# Substitutions in a nanobody against a DUF126 domain-containing protein

Target, a DUF126 domain-containing protein from Pseudomonadota: MQSPTLSLTGGRGMGAPVRGPALVSGQGFGFRYDLDSTTGVISNRDHDLYGEELAGRVLVFTKPKGGMAASWALASLRDRGIAPLAIVFREASPIFAQGALFSGLPIMHMLEGDPCALIRTGDDVALYPTEGRIDIFR

Starting nanobody (both chains are numbered sequentially): QVQLVESGGGLVQSGDSLRLSCTASGRSVSSMLMGWYRQAPGKRRELVADILKGGSPKYADSVKGRFTISRDNTKDTVYLQMNSLKPEDTAVYYCNAEDEELEEEYWGKGTQVTVSS

This is the structural model for those sequences.
Amino acid sequence: MQSPTLSLTGGRGMGAPVRGPALVSGQGFGFRYDLDSTTGVISNRDHDLYGEELAGRVLVFTKPKGGMAASWALASLRDRGIAPLAIVFREASPIFAQGALFSGLPIMHMLEGDPCALIRTGDDVALYPTEGRIDIFR
Amino acid sequence: QVQLVESGGGLVQSGDSLRLSCTASGRSVSSMLMGWYRQAPGKRRELVADILKGGSPKYADSVKGRFTISRDNTKDTVYLQMNSLKPEDTAVYYCNAEDEELEEEYWGKGTQVTVSS
């Protein structure tokens, strides 16, 4: 078993462990604000990930945008087979957490380090939401 | 706070049109994302249309070309023009408003739309 290059700890989260390639932004994210939910592509021209596809990636953003309505957008993405694997936020939002829990998407936040600075797009990351840990393999 | 009241629902026949209105009170919604969702019996609530504060609309695939969302910020009102209605459009239609900055979300109580064949 390969040892991680770096681990982030002290976080909080919900959902099953998941592993996959990271997609990292220096900005916040909202399914209704930034995403075309029919294609799974970032559609906000002012977003630093404009044009990126979310499918199959572990998303890393600074903060969530929006609330319970986001869970229905996620359900649509899942039904189309283009949902992300998980979302990591630097900052917490109780409203978004409720929506993510309802949808079953793994979520993490409040890690001791800054995930937006410590994780790079393309990193192989393993999330352990209930342990509050992210392992990074480079 | 914000209270949303939908109106314009009813019973119509396949092929008919309806126009839904959602009027906000309490404080201005001009800076908010507004939208319409619907829920048929036994199904999950689903997006019909969203409209950003700048007026850019988004639509579910099932309603593209038939429904048009618009807003009048001077009246704190969002509209849904529903043309070429089908029995599959039968649902309770809910208005939604979301303030990103305050992390607040509001829902109306819904208005019933029933489309008979």

Every structure and binding outcome described here is computed rather than measured.

## p.Gly54Asp + p.Ser56Asn

The starting nanobody is the first reference, the design each variant is built on and compared with. Its CDR2 residues Gly54 and Ser56 make no lasting target contact. Substituting both is predicted to boost binding, and the variant becomes the reference.

Neither new residue engages the target steadily, so the benefit may be indirect. Elsewhere, binder Arg44 gains a salt bridge to target Asp79, while binder Glu105 and Trp107 settle against target Gly67 and Ala69, respectively.

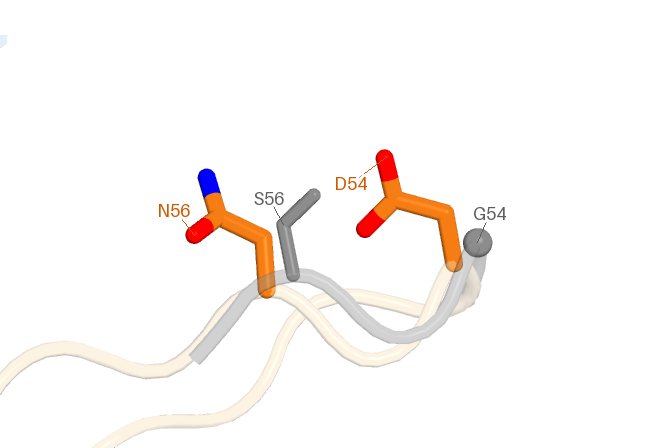
Close-up of p.Gly54Asp + p.Ser56Asn, with old side chains gray and new ones orange; target residues, blue in these views, are too distant to appear. Here and below, any dashes link polar atoms that lie close in one sampled model; the discussion ignores those that don't recur across predictions.

## p.Asp50Ser + p.Asn96Ser

Binder Asp50 in CDR2 forms a salt bridge with target Arg32, and Asn96 in CDR3 hydrogen-bonds to the same arginine. The double serine variant scores far below the reference and is discarded.

No reliable binding arrangement emerges. Serine is short and uncharged, so Arg32 probably loses its polar partners, although the two losses cannot be weighed separately.

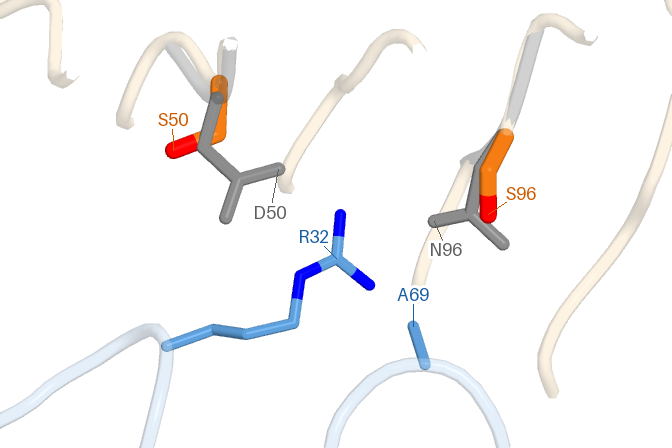
p.Asp50Ser + p.Asn96Ser laid onto the earlier pose, with target Arg32 and Ala69.

## p.Leu33Thr + p.Asp50Tyr

In CDR1, binder Leu33 rests against target Arg32 and Tyr33, while binder Asp50 pairs with that arginine's charge. This combination is predicted to be very harmful, and the reference stands.

The complex again cannot be modelled with confidence. Threonine offers less nonpolar surface than leucine, and tyrosine replaces a compact acid with a bulky neutral ring. Either could be responsible.

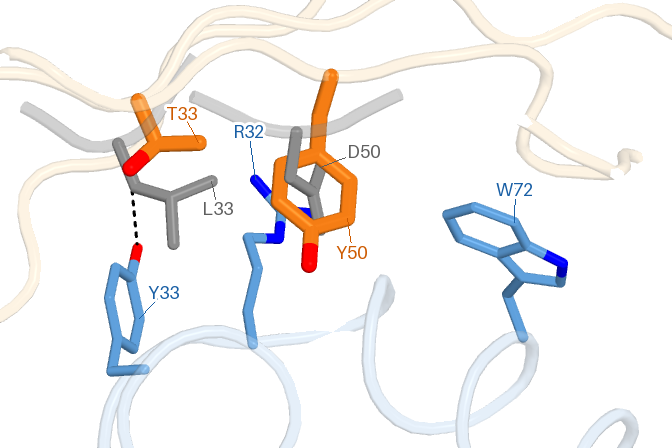
p.Leu33Thr + p.Asp50Tyr with target Arg32, Tyr33 and Trp72.

## p.Asp99Asn

Binder Asp99 in CDR3 has no persistent target partner. Turning its acid into an amide leaves predicted binding essentially unchanged, so the substitution is not adopted.

Asn99 grazes target Tyr33 and Gly66. Binder Glu100 gains backbone hydrogen bonds with both but loses a salt bridge to target Lys65, and binder Arg45 loses its hydrogen bond with target Trp72. These changes seem to cancel.

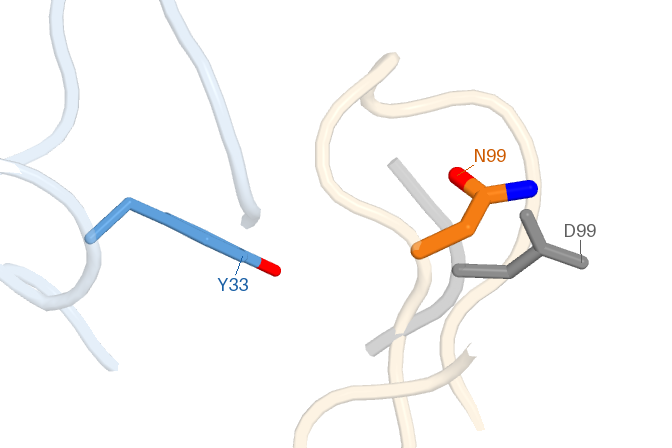
p.Asp99Asn beside target Tyr33.

## p.Asp99Asn + p.Glu105Asn

The same substitution is now paired with one at CDR3 Glu105, which lies against target Gly67 and Met68 and hydrogen-bonds to the backbone of target Met68 and Ala69. The variant scores above the reference and replaces it.

The pose shifts, leaving Asn99 brushing target Tyr33 and Gly66, and Asn105 brushing target Met68. Binder Tyr37 releases target Arg32 and Ala69, while binder Asp50 and Leu52 close against Arg32, with Leu52 also reaching target Tyr33. Because p.Asp99Asn alone is neutral, position 105 or the pairing probably drives this repositioning.

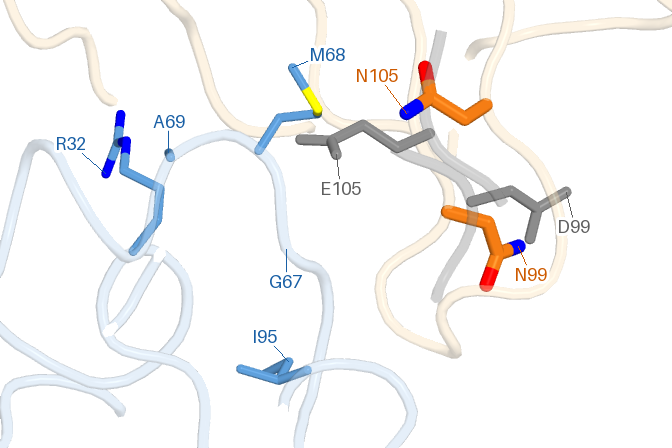
p.Asp99Asn + p.Glu105Asn with target Arg32, Gly67, Met68, Ala69 and Ile95.

## p.Asp50Tyr + p.Asn99Gln

Binder Asp50 now both nestles against target Arg32 and forms a salt bridge with it, whereas Asn99 only skims target Tyr33 and Gly66. Changing the two is predicted to diminish binding sharply, and neither change is kept.

Gln99 remains peripheral. Tyr50 contacts target Arg32 and Trp72 and hydrogen-bonds to the arginine's backbone. Binder Glu98 picks up a salt bridge to Arg32, but binder Leu52, Asn56 and Lys58 lose contacts with it. The ring probably disrupts the close fit that aspartate allows.

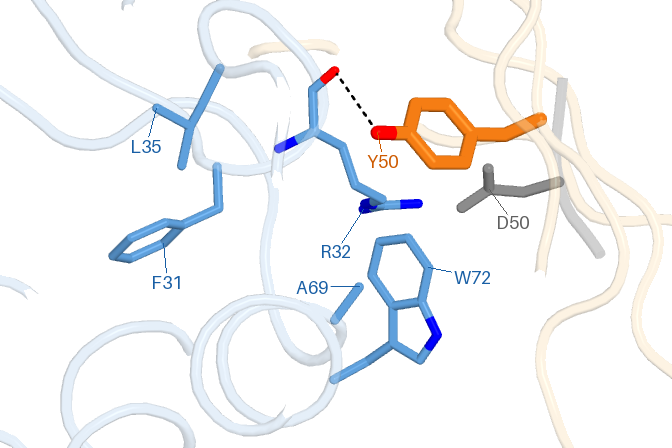
p.Asp50Tyr with target Phe31, Arg32, Leu35, Ala69 and Trp72.

## p.Tyr59Phe + p.Leu102Ile

Binder Tyr59 in CDR2 has no steady target contact, and Leu102 in CDR3 leans on target Gly66 and Pro94. These conservative substitutions are predicted to be harmless but bring no advantage, so the reference stays.

Neither new side chain holds onto the target, while binder Glu100 regains its salt bridge to target Lys65. The leucine's contacts appear dispensable, or that bridge compensates.

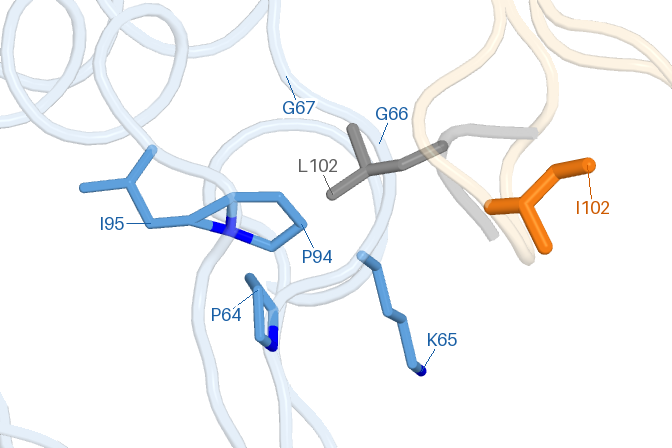
p.Leu102Ile near target residues Pro64 to Gly67, Pro94 and Ile95.

## p.Leu52Lys + p.Asn99Ser

In CDR2, binder Leu52 covers target Arg32 and Tyr33, while Asn99 lightly touches Tyr33 and Gly66. The variant scores below the reference and is set aside.

Lys52 only grazes the leucine's partners, and Ser99 only grazes Tyr33. Weaker packing and a positive charge beside the arginine are plausible causes, though the serine may contribute.

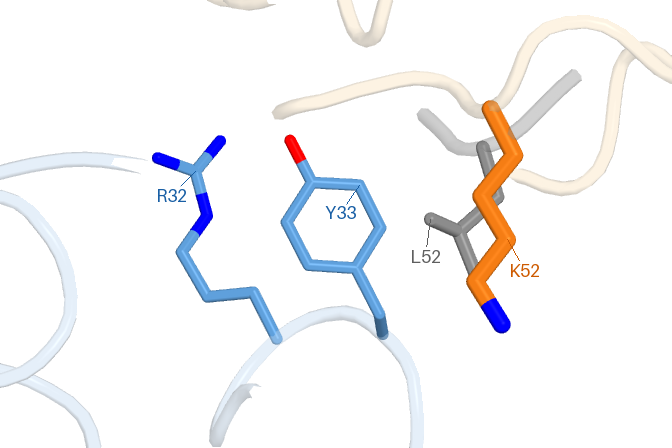
p.Leu52Lys with target Arg32 and Tyr33.

## p.Lys58Met

Binder Lys58 in CDR2 lies along target Arg32 and Trp72 and hydrogen-bonds to target Ser37. Methionine here is predicted to be helpful and is carried into the new reference.

Met58 fits against target Arg32 and Ala73, and binder Tyr37 gains contact with target Met68. Methionine keeps a long, flexible chain while removing a positive charge near the arginine, which likely outweighs the lost hydrogen bond.

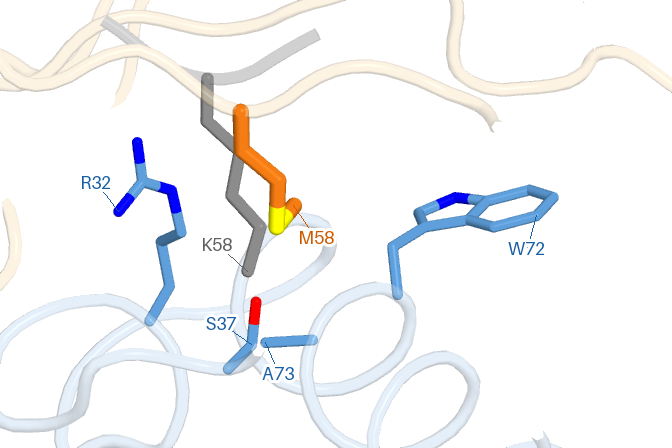
p.Lys58Met with target Arg32, Ser37, Trp72 and Ala73.

## p.Asn99Gln

Binder Asn99 has only a glancing contact with target Tyr33. Lengthening it to glutamine scores level with the reference, which is retained.

Gln99 skims target Tyr33 and Gly66. Binder Glu103 gains contact with target Ile95, and binder Glu98 loses a hydrogen bond to the target Gly67 backbone. This tolerance suggests that tyrosine at position 50 caused the earlier drop with p.Asp50Tyr + p.Asn99Gln.

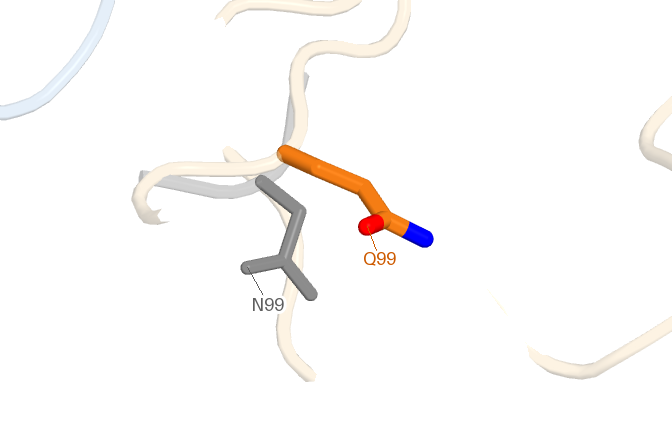
p.Asn99Gln, with no target residue near enough to be drawn.

## p.Leu52Ser + p.Glu100Ala

Binder Leu52 sits against target Arg32 and Tyr33, and CDR3 Glu100 against target Tyr33 and Lys65. Shortening both is predicted to diminish binding, so the variant is dropped.

Ser52 hardly reaches its partners, while Ala100 keeps contact with Tyr33, including a backbone hydrogen bond, but leaves Lys65. The pose moves: binder Lys53 finds target Asn44 and Asp46, but binder Asp50 and Asn56 loosen their hold on Arg32. The new peripheral contacts apparently cannot replace the central ones.

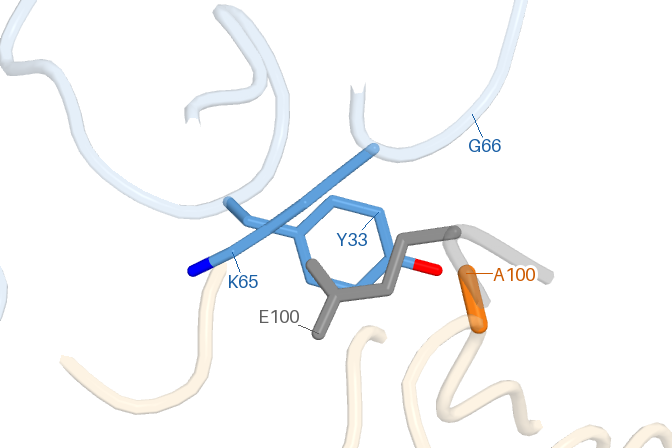
p.Glu100Ala with target Tyr33, Lys65 and Gly66.

## p.Met58Asp + p.Glu98Met

Binder Met58 contacts target Arg32 and Ala73. In CDR3, Glu98 hydrogen-bonds to target Tyr33 and to the backbone of target Gly67, Met68 and Ala69. This variant falls far below the reference in predicted binding and is not kept.

No dependable pose is found. Methionine cannot reproduce a carboxylate's hydrogen bonds, and aspartate puts a short, charged group in a packing position. Either could undo the interface.

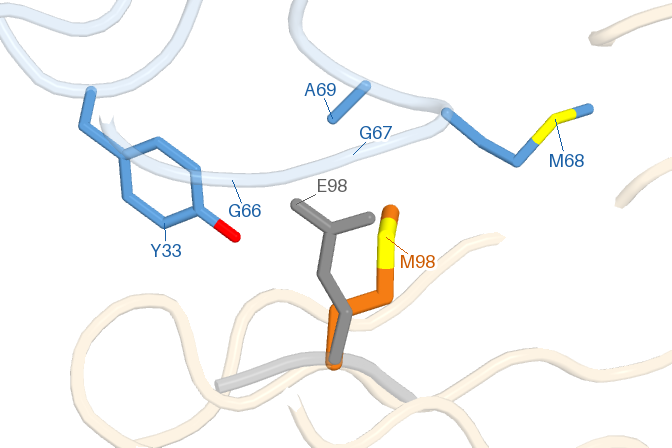
p.Glu98Met laid onto the earlier pose, with target Tyr33 and Gly66 to Ala69.

## p.Glu103Asp + p.Asn105Glu

In CDR3, binder Glu103 has no stable target contact and Asn105 just reaches target Met68. Together, these substitutions are predicted to boost binding, and both enter the reference.

Asp103 stays free of the target, and Glu105 only brushes Met68, so contacts do not explain the gain. Position 105 has returned to its starting residue, showing that asparagine is unnecessary in this background.

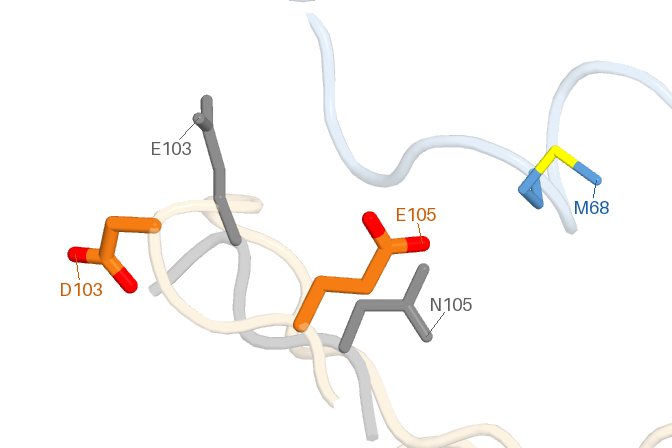
p.Glu103Asp + p.Asn105Glu near target Met68.

## p.Glu105Lys

Binder Glu105 makes only light contact with target Met68. Reversing its charge is predicted to be severely harmful, and glutamate stays.

Lys105 touches Met68 just as lightly, but binder Leu33, Glu46 and Asn56 lose contacts with target Ala69, Trp72 and Arg32, respectively. Since both asparagine and glutamate appear in improved variants, positive charge may be the problem, perhaps by unsettling the acidic CDR3 loop.

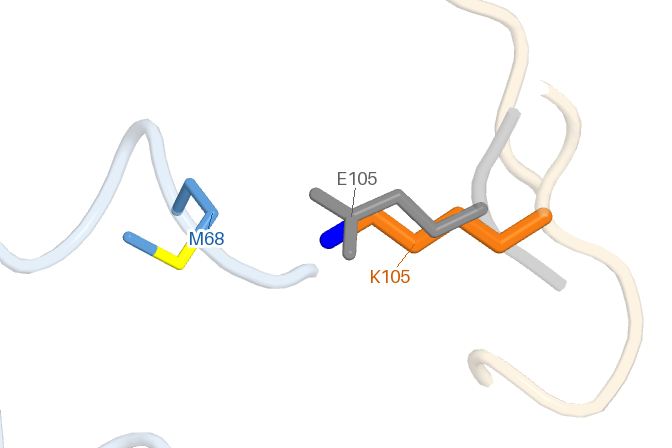
p.Glu105Lys beside target Met68.

## p.Leu52Lys + p.Met58Ile

Binder Leu52 and Met58 both press on target Arg32, with the former also contacting Tyr33 and the latter Ala73. Replacing both scores well below the reference, a large loss that is not carried forward.

In a shifted pose, Lys52 skims target Arg32, Tyr33 and Ser43, and Ile58 skims target Asp36 and Ser37. Binder framework contacts rearrange too, with Tyr37 leaving target Met68 for Arg32 and Ala69. Lysine again packs poorly, and branched isoleucine may lack methionine's reach.

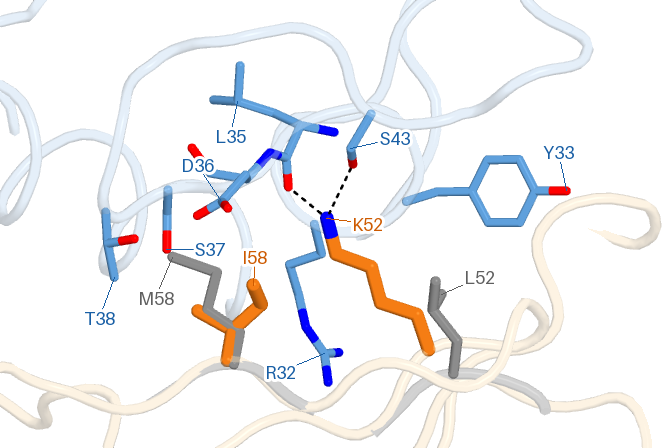
p.Leu52Lys + p.Met58Ile, with the old binder laid onto the new pose, near target Arg32, Tyr33, Asp36, Ser37 and Ser43.

## p.Asn56Arg + p.Glu105Ile

Binder Asn56 now hydrogen-bonds to target Arg32 through both backbone and side chain, while Glu105 grazes target Met68. The pair is predicted to be harmful, leaving the reference in place.

Arg56 keeps the backbone bond but trades the other for one to target Ser43, and Ile105 gains no real grip on Met68. Binder Glu98 meets Met68, but binder Tyr37 leaves it and binder Leu33 leaves target Ala69. Positive charge near Arg32 or the loss of a polar residue at 105 could be responsible.

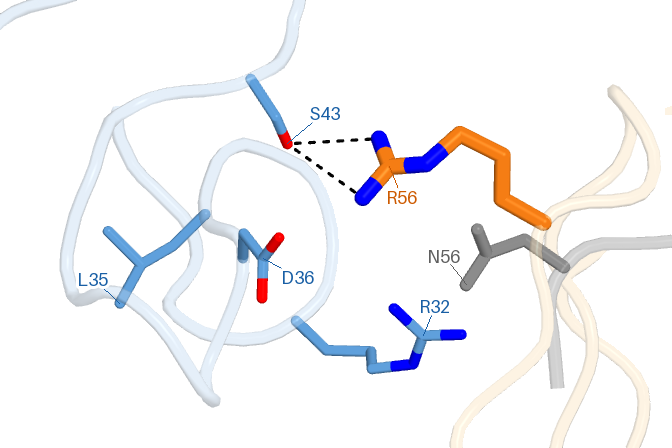
p.Asn56Arg with target Arg32, Leu35, Asp36 and Ser43.

## p.Leu33Ala

Binder Leu33 spans target Tyr33 and Ala69. Trimming it to alanine is predicted to diminish binding greatly, so leucine is retained.

Ala33 reaches only Tyr33. Binder Asn56 also loses a hydrogen bond to target Arg32, and binder Met58 parts from target Ala73. Leucine's bulk probably fills the space between target loop and helix and steadies neighbouring contacts.

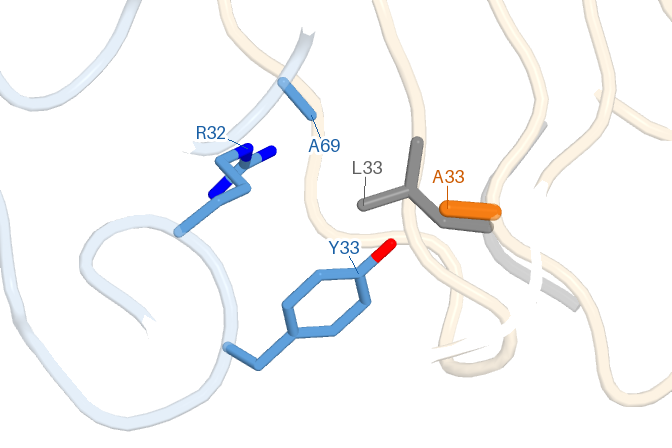
p.Leu33Ala with target Arg32, Tyr33 and Ala69.

## The final design

The best design carries p.Gly54Asp + p.Ser56Asn + p.Lys58Met + p.Asp99Asn + p.Glu103Asp. It scores far above the starting nanobody, with a confidently predicted interface.

Final sequence: QVQLVESGGGLVQSGDSLRLSCTASGRSVSSMLMGWYRQAPGKRRELVADILKDGNPMYADSVKGRFTISRDNTKDTVYLQMNSLKPEDTAVYYCNAENEELDEEYWGKGTQVTVSS

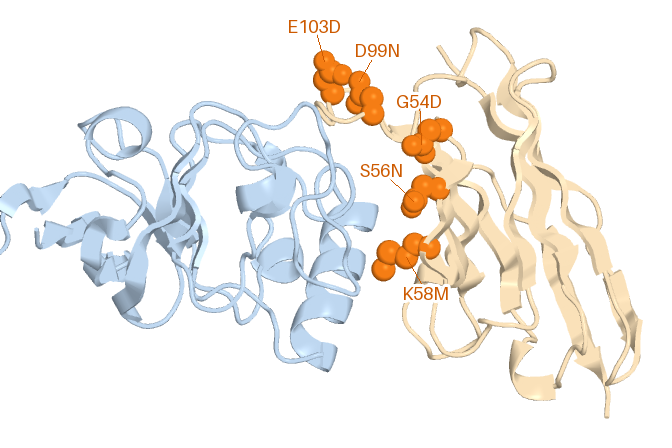
The final complex, with the target pale blue, the binder pale orange and side chains that differ from the start as orange spheres.

## What this target asks of a binder

The predictions favor a binder built around target Arg32 and Tyr33. A compact acid at binder position 50 pairs with the arginine, Asn56 hydrogen-bonds to it, and nonpolar Leu52 and flexible Met58 enclose it. Leu33 supplies the bulk to bridge Tyr33 and Ala69.

Along the target loop and helix from Lys65 to Ala69, the models favor acidic CDR3 residues: Glu98 for hydrogen bonds to the backbone and to Tyr33, and Glu100 for Lys65. Binder framework residues complete the surface, with Tyr37 and Trp107 on target Met68, and Glu46 and Leu47 on target Trp72. Binder positions 59, 99 and 102 tolerate conservative changes.

The clearest things to avoid, by prediction, are alanine at binder position 33 and lysine at 105, and methionine is preferable to lysine at 58. Paired substitutions also argue, less directly, against replacing Asp50, Leu52 or Glu98, or adding positive charge around target Arg32.